Engineer: The target is a bacterial response regulatory domain-containing protein: MKSKIILIAYQDDLWVRSLATFLHGLGYKVETAKMVSEMIRKVRKGHVRVVLLDDEMEGVKAFDLVPLFKKINERIQVIVISSEASLSLVKRLRETGIFYHAMKPVDLEEVKSAVECAFEKIERENLKEGFLPFLIPRRVPA

The starting minibinder is: MAESYEDFLEFLEIAADLYEVKYGIKFESDDEVRRKLLEDEELFRKFARDLGVDAEKHLSYLRRRVR

Predicted structure:
Amino acid sequence: MKSKIILIAYQDDLWVRSLATFLHGLGYKVETAKMVSEMIRKVRKGHVRVVLLDDEMEGVKAFDLVPLFKKINERIQVIVISSEASLSLVKRLRETGIFYHAMKPVDLEEVKSAVECAFEKIERENLKEGFLPFLIPRRVPA
Amino acid sequence: MAESYEDFLEFLEIAADLYEVKYGIKFESDDEVRRKLLEDEELFRKFARDLGVDAEKHLSYLRRRVR
């Protein structure tokens, strides 16, 4: 099975440990980041394609972080997990192009499904690129 | 310890990202990032600690560019 790497970007929290253990038990490789700087470094390395992101870290809002991640890797899939969601917060998150938004307390089955769908999307995108290199030019960007 | 110029360039990229997301400051060139870090050595040292890099070596790159 190919390694599927998930980054959980949280400050130290017991709930994060349970989520990480659960995802690891499902066969994912799970990395964590407690600081925004560490998170950015991991995203820049290019090995992470799915990020589980709190709505705020070190005073930085997720809706400000997601655009940065997309600038670094436009195919990154971000799942935001938040404590509360106002209409304005949800609207701002959606505008950044997140894959999914979930509420705390974390529903492990909801996260499992969201992560599965995120990796399915990544796999579909990889298959399109892998099947066409010899006979047809790669899909022409607009 | 050996710190490469490539490691310093990675540090500048991450520093620029941190300025953007934490302070709302966007840069158009590496020179702007370098100048801003030199103006705020305390913040530079915080970034260096957080990223686990040799602050004195990176500071020498900041002050005299690449040698």

Analyst: None of these binders has been made or tested, so every structure and outcome is a prediction.

Engineer: The starting design is the template. What does L18Y/E20W/V21G do in the binder's first helix? L18 rests on target V36, S37 and I40, E20 pairs with target K71, and V21 meets target V60, L65 and L68.

Analyst: It comes out far behind in the prediction, with no reliable placement on the target. Tyrosine may crowd the interface, tryptophan cannot form the salt bridge, and glycine gives up hydrophobic contact and helix stability.

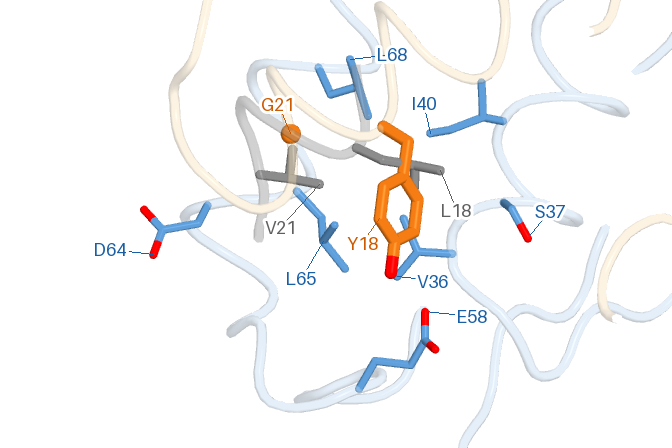
L18Y and V21G near target V36, I40, L65 and L68, with old side chains gray, new ones orange and target residues blue. Here and below, any dashes link polar atoms that lie close in one sampled model; only those that persist from model to model count as bonds in the text.

Engineer: What about L9K/K22M? L9 has no lasting target contact, while K22 lies against target V36, E58 and V60 and forms a salt bridge with E58.

Analyst: The prediction is about level, so the template stays. M22 keeps V36 and E58, and binder K46 takes over the salt bridge, perhaps offsetting the loss. K9 stays off the target.

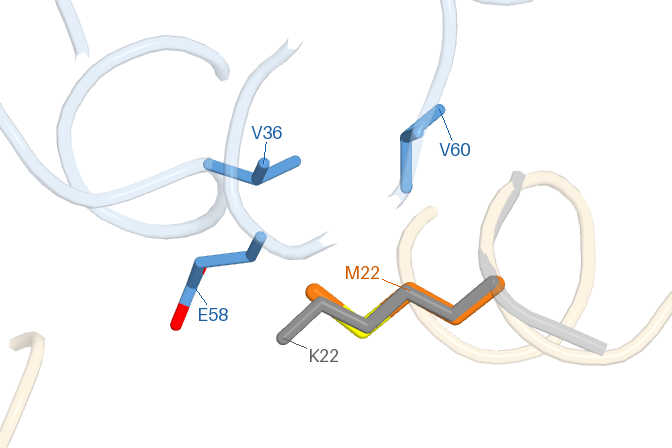
K22M beside target V36, E58 and V60.

Engineer: And E10R/L18N? E10 pairs with target K45, and L18 covers target V36, S37 and I40.

Analyst: That is expected to hurt badly, and no dependable complex emerges. Arginine would face a like charge, and asparagine would put a polar amide against largely hydrophobic surface.

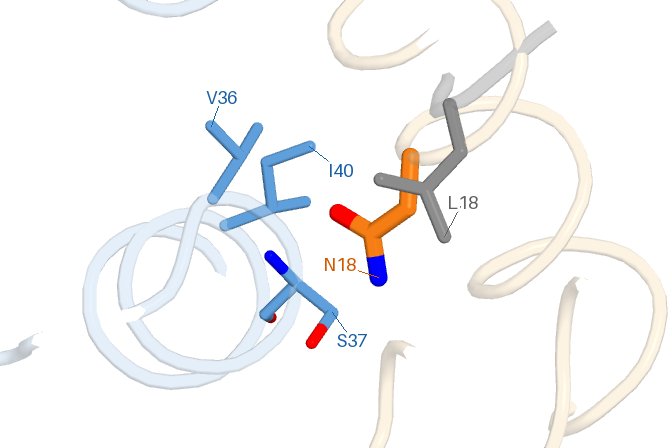
L18N with target V36, S37 and I40.

Engineer: How does D17G/V21I/L51V fare? D17 touches target I40 and L68 and pairs with R44, while V21 sits on target V60, L65 and L68. L51, in the third helix, contacts target S37 and R41, with a backbone hydrogen bond to R41.

Analyst: It underperforms heavily in silico, and its position is uncertain. Losing D17's charge may matter, and glycine and extra beta-branched residues could weaken the helices.

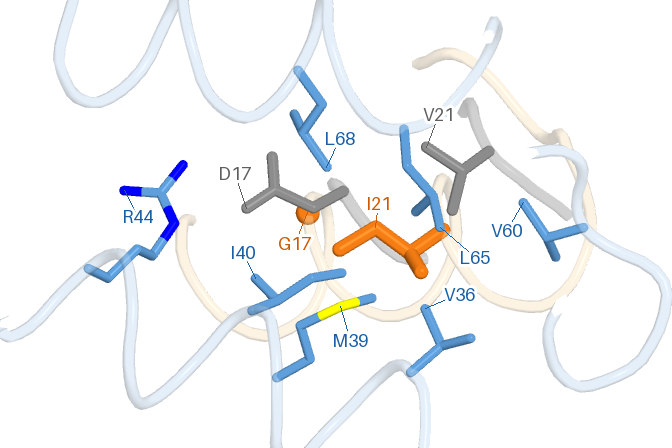
D17G and V21I near target I40, R44, L65 and L68.

Engineer: E10T/L18F/K22E alters the partners of target K45, the V36/S37/I40 patch and E58, respectively. What happens?

Analyst: The variant falls far behind in the prediction, without a trustworthy binding mode. Both salt bridges become impossible, E22 probably repels E58, and phenylalanine may be too bulky.

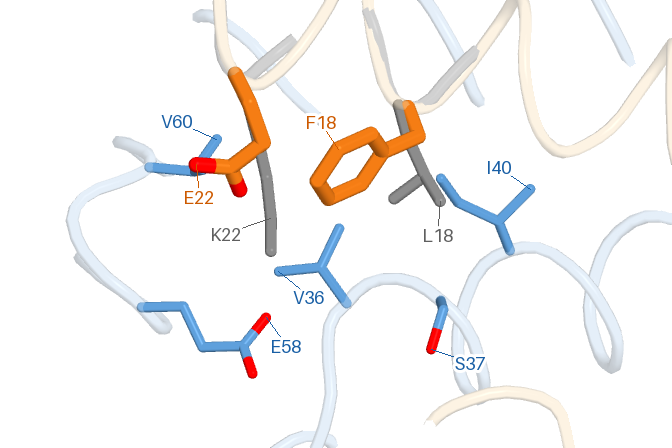
L18F and K22E near target V36, S37, I40 and E58.

Engineer: What of E13L/E20N, where the glutamates pair with target R44 and K71?

Analyst: A large loss is expected, with no convincing docking. Neutral side chains presumably complement these basic residues poorly, though neither change is isolated.

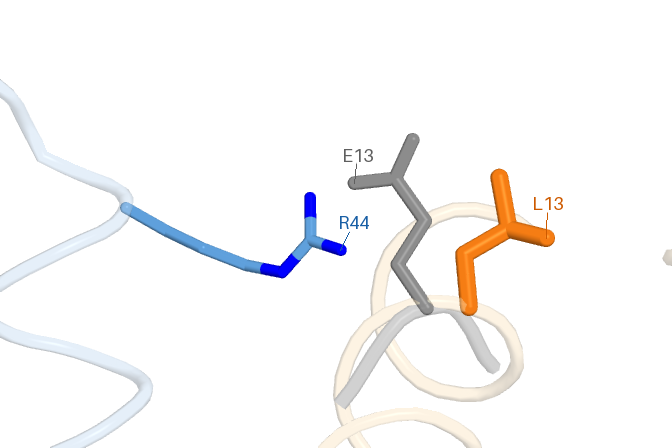
E13L beside target R44.

Engineer: And E10W/D17V? E10 pairs with target K45, and D17 with target R44 while touching I40 and L68.

Analyst: In silico it underperforms by a wide margin and finds no credible fit. Hydrophobic side chains would leave that positive stretch short of countercharges, a plausible cause.

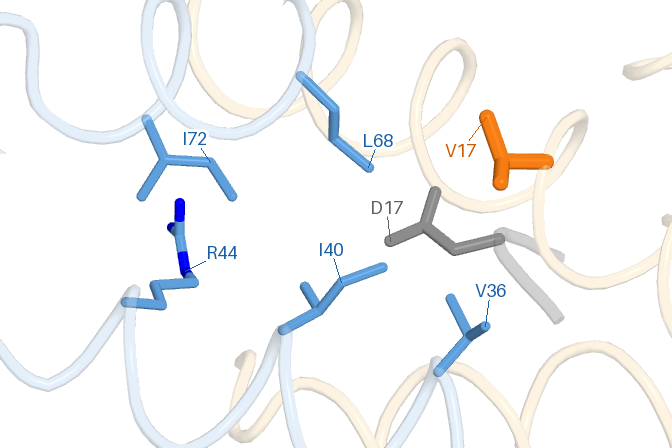
D17V near target I40, R44 and L68.

Engineer: What does L18A/K22M give? L18 contacts target V36, S37 and I40, and K22 contacts target V36, E58 and V60.

Analyst: It comes out ahead in the prediction and becomes the template. A18 touches only S37, while M22 keeps lysine's neighbors without the salt bridge. Binder I14 gains target S37 and R44, and V21 gains target D64, although the E10 and E20 salt bridges drop out. Since K22M was part of a neutral pair earlier, I suspect alanine lets the helix settle better.

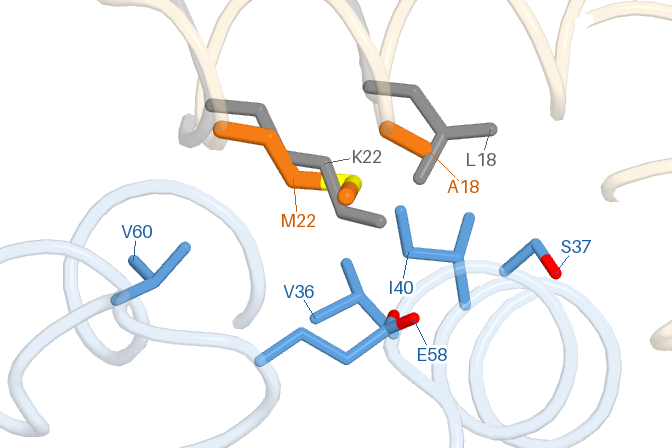
L18A and K22M with target V36, S37, I40, E58 and V60.

Engineer: On that template, what about D17V/A18L? D17 lies on target I40 and L68, and A18 on target S37.

Analyst: It is expected to hurt considerably. The binder shifts, V17 keeps only L68, and L18 reaches nothing beyond S37. E13 loses target R44, I14 loses target S37 and R41, and E20 nears the like-charged target D64. Leucine may be wedging the helix out of place.

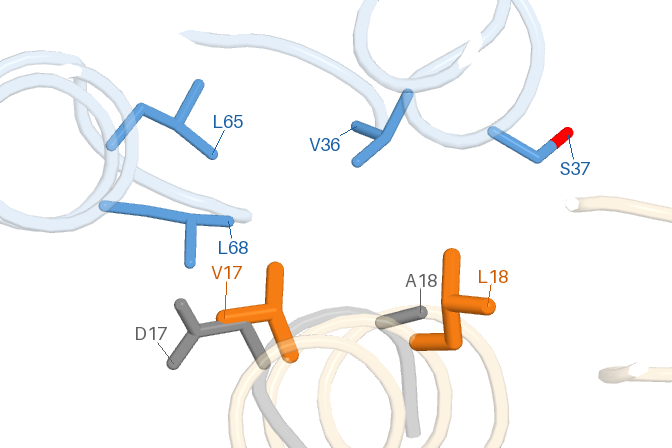
D17V and A18L near target V36, S37 and L68.

Engineer: How about L9K/I14V? L9 is off the interface, while I14 touches target S37, I40, R41 and R44.

Analyst: This variant outperforms the template in silico and replaces it. V14 keeps all but R44, K9 still has no steady partner, and V21 loses target D64. The contacts don't explain the gain, though the smaller valine may fit more comfortably.

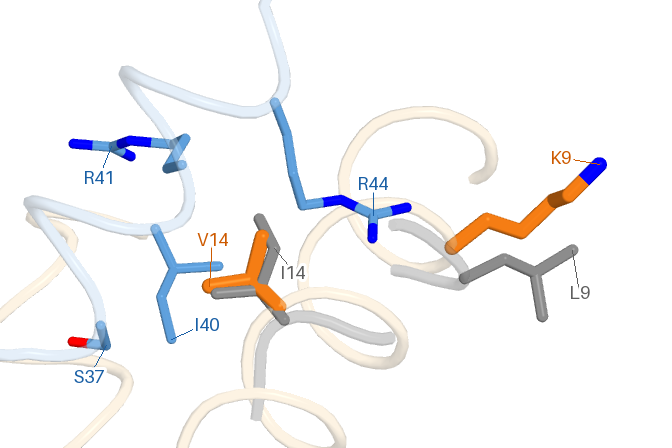
L9K and I14V, shown with target S37, I40, R41 and R44.

Engineer: What follows from E13I/K46R? E13 pairs with target R44, and K46, in the third helix, with target E58.

Analyst: The prediction puts it behind. I13 touches R44 without offering a charge, and R46, though still positive, doesn't hold E58. V21 regains target D64, but the lost salt bridges probably outweigh that.

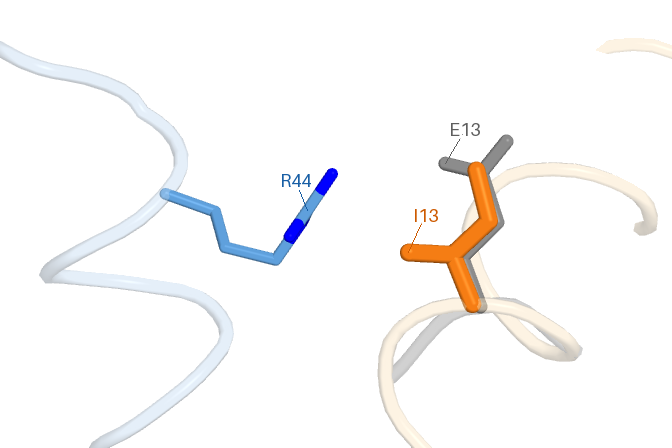
E13I beside target R44.

Engineer: And E10F/D17E/V21I? E10 pairs with target K45, D17 meets target I40, L68 and R44, and V21 rests on target L65 and L68.

Analyst: It underperforms sharply in silico. F10 lies along R41, R44 and K45, E17 keeps the R44 salt bridge but loses L68, and I21 adds V60. The added contact may not repay a lost charge pair, or the larger side chains may fit poorly.

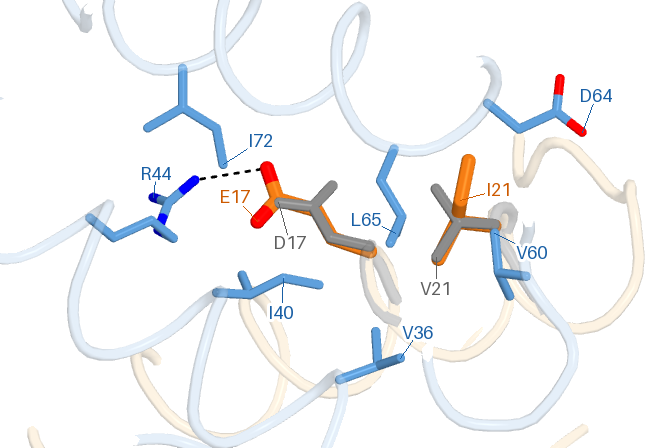
D17E and V21I near target I40, R44, V60 and L65.

Engineer: What about E13L/K46I, at the residues paired with target R44 and E58?

Analyst: It is expected to hurt a great deal. L13 merely leans on R44, and I46 has no steady contact. D17 picks up target K71, which apparently cannot make up for both missing salt bridges.

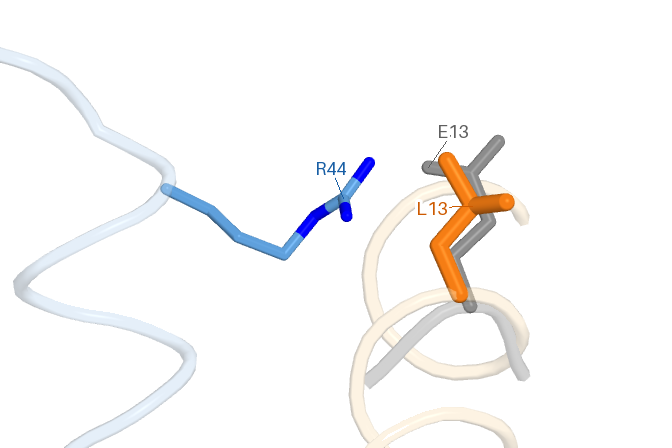
E13L next to target R44.

Engineer: How does A18L/M22F do? A18 touches target S37, and M22 target V36, E58 and V60.

Analyst: It lands well behind in the prediction. Both new residues keep the same partners, but V14 loses target S37 and R41, and V21 loses target L68. Position 14 lost the same contacts in the other A18L variant, suggesting that bulk at 18 lifts its neighbors away.

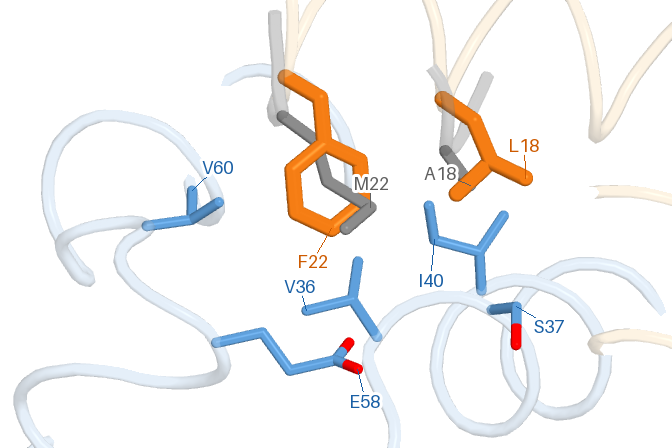
A18L and M22F with target V36, S37, E58 and V60.

Engineer: And E10D/L51H? E10 pairs with target K45, while L51 contacts target S37 and R41.

Analyst: In silico, it underperforms severely. D10 loses K45, perhaps because it is too short. H51 keeps R41, including the backbone hydrogen bond, but both it and A18 lose S37. New salt bridges from D17 and E20 to target K71 don't rescue it.

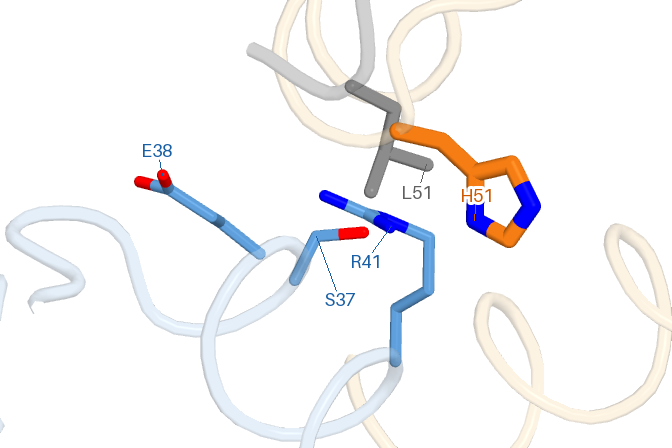
L51H near target S37, E38 and R41.

Engineer: What does V14L/V21M/L51E do? V14 sits on target S37, I40 and R41, V21 on target L65 and L68, and L51 on target S37 and R41.

Analyst: It is expected to hurt greatly, and the binder has no well-defined placement. Longer side chains may overfill the valine sites, and glutamate replaces hydrophobic contact with a charge.

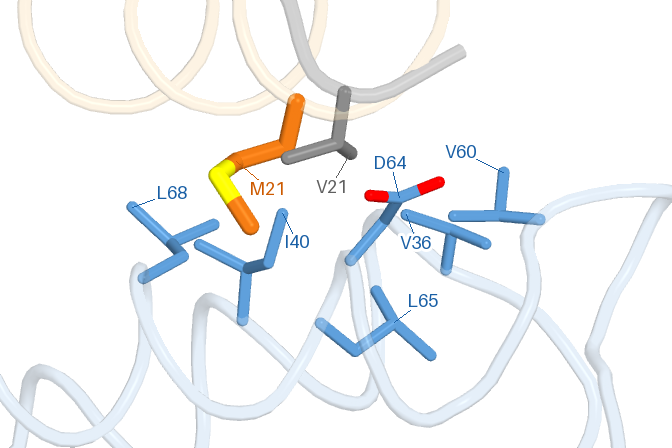
V21M near target V60, L65 and L68.

Engineer: What about L43I/F47W/K57E? F47, in the third helix, touches target S37. L43 in that helix and K57 in the fourth have no regular target contact.

Analyst: It comes out ahead in the prediction and is the new template. W47 still touches S37, and I43 and E57 stay off the interface. E20 regains target K71, binder K26 moves away from that like charge, E13 nestles against target R44, and A18 loses S37. Better charge pairing may explain the gain, but no single change can be credited.

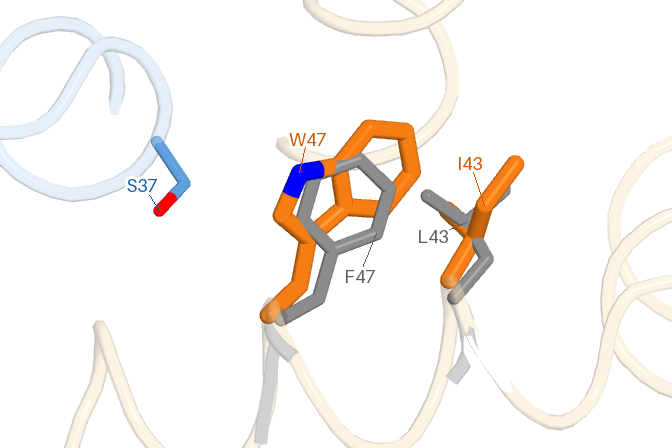
L43I and F47W, shown with target S37.

Engineer: And E13Q/V14F/V21S? E13 pairs with target R44, V14 meets target S37, I40 and R41, and V21 meets target L65 and L68.

Analyst: The prediction leaves it far behind, with no reliable complex. Glutamine lacks the charge, phenylalanine probably crowds the interface, and serine is a poor partner for leucines.

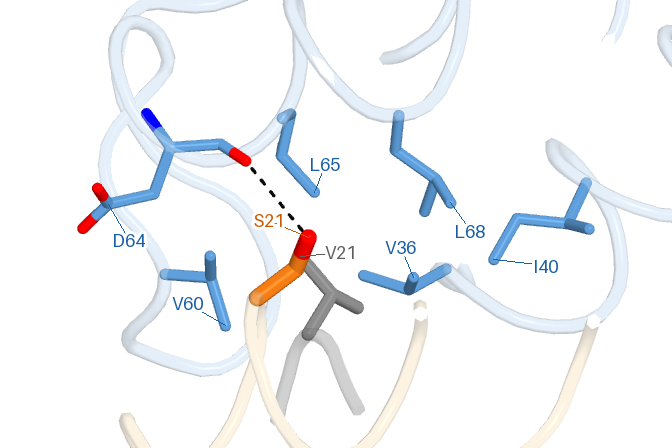
V21S near target V60, L65 and L68.

Engineer: Which design is best overall?

Analyst: The one carrying L9K/I14V/L18A/K22M/L43I/F47W/K57E, which far outperforms the start in silico and has a confidently predicted interface: MAESYEDFKEFLEVAADAYEVMYGIKFESDDEVRRKLLEDEEIFRKWARDLGVDAEEHLSYLRRRVR

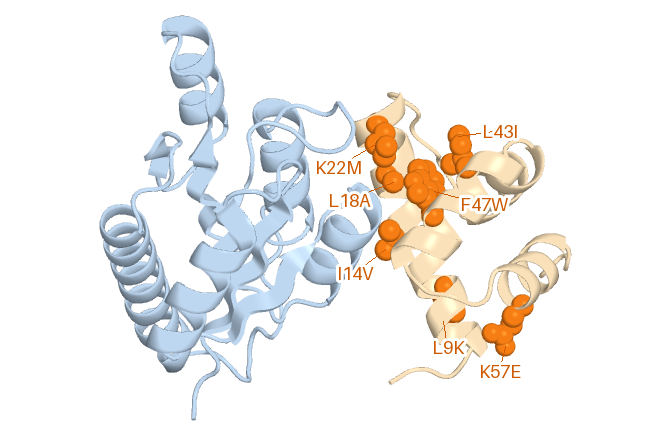
The final complex, with the target pale blue, the binder pale orange and side chains that differ from the start as orange spheres.

Engineer: So what does this target want from a binder?

Analyst: The predictions favor a first helix with compact nonpolar residues flanked by acids. V14 covers target S37, I40 and R41, V21 covers target L65 and L68, and flexible M22 lies on target V36, E58 and V60. Alanine at 18 seems to leave them room. Binder E10 pairs with target K45, E13 and D17 with R44, and E20 with K71.

From the third helix, the favored design offers K46 to target E58, W47 to S37, D50 to M35 and L51 to S37 and R41.

The predictions argue against bulk at 14 and 18, replacing V21 or L51, and trading salt bridges for hydrophobic contact. Because the changes came in groups, these preferences are inferences from recurring patterns.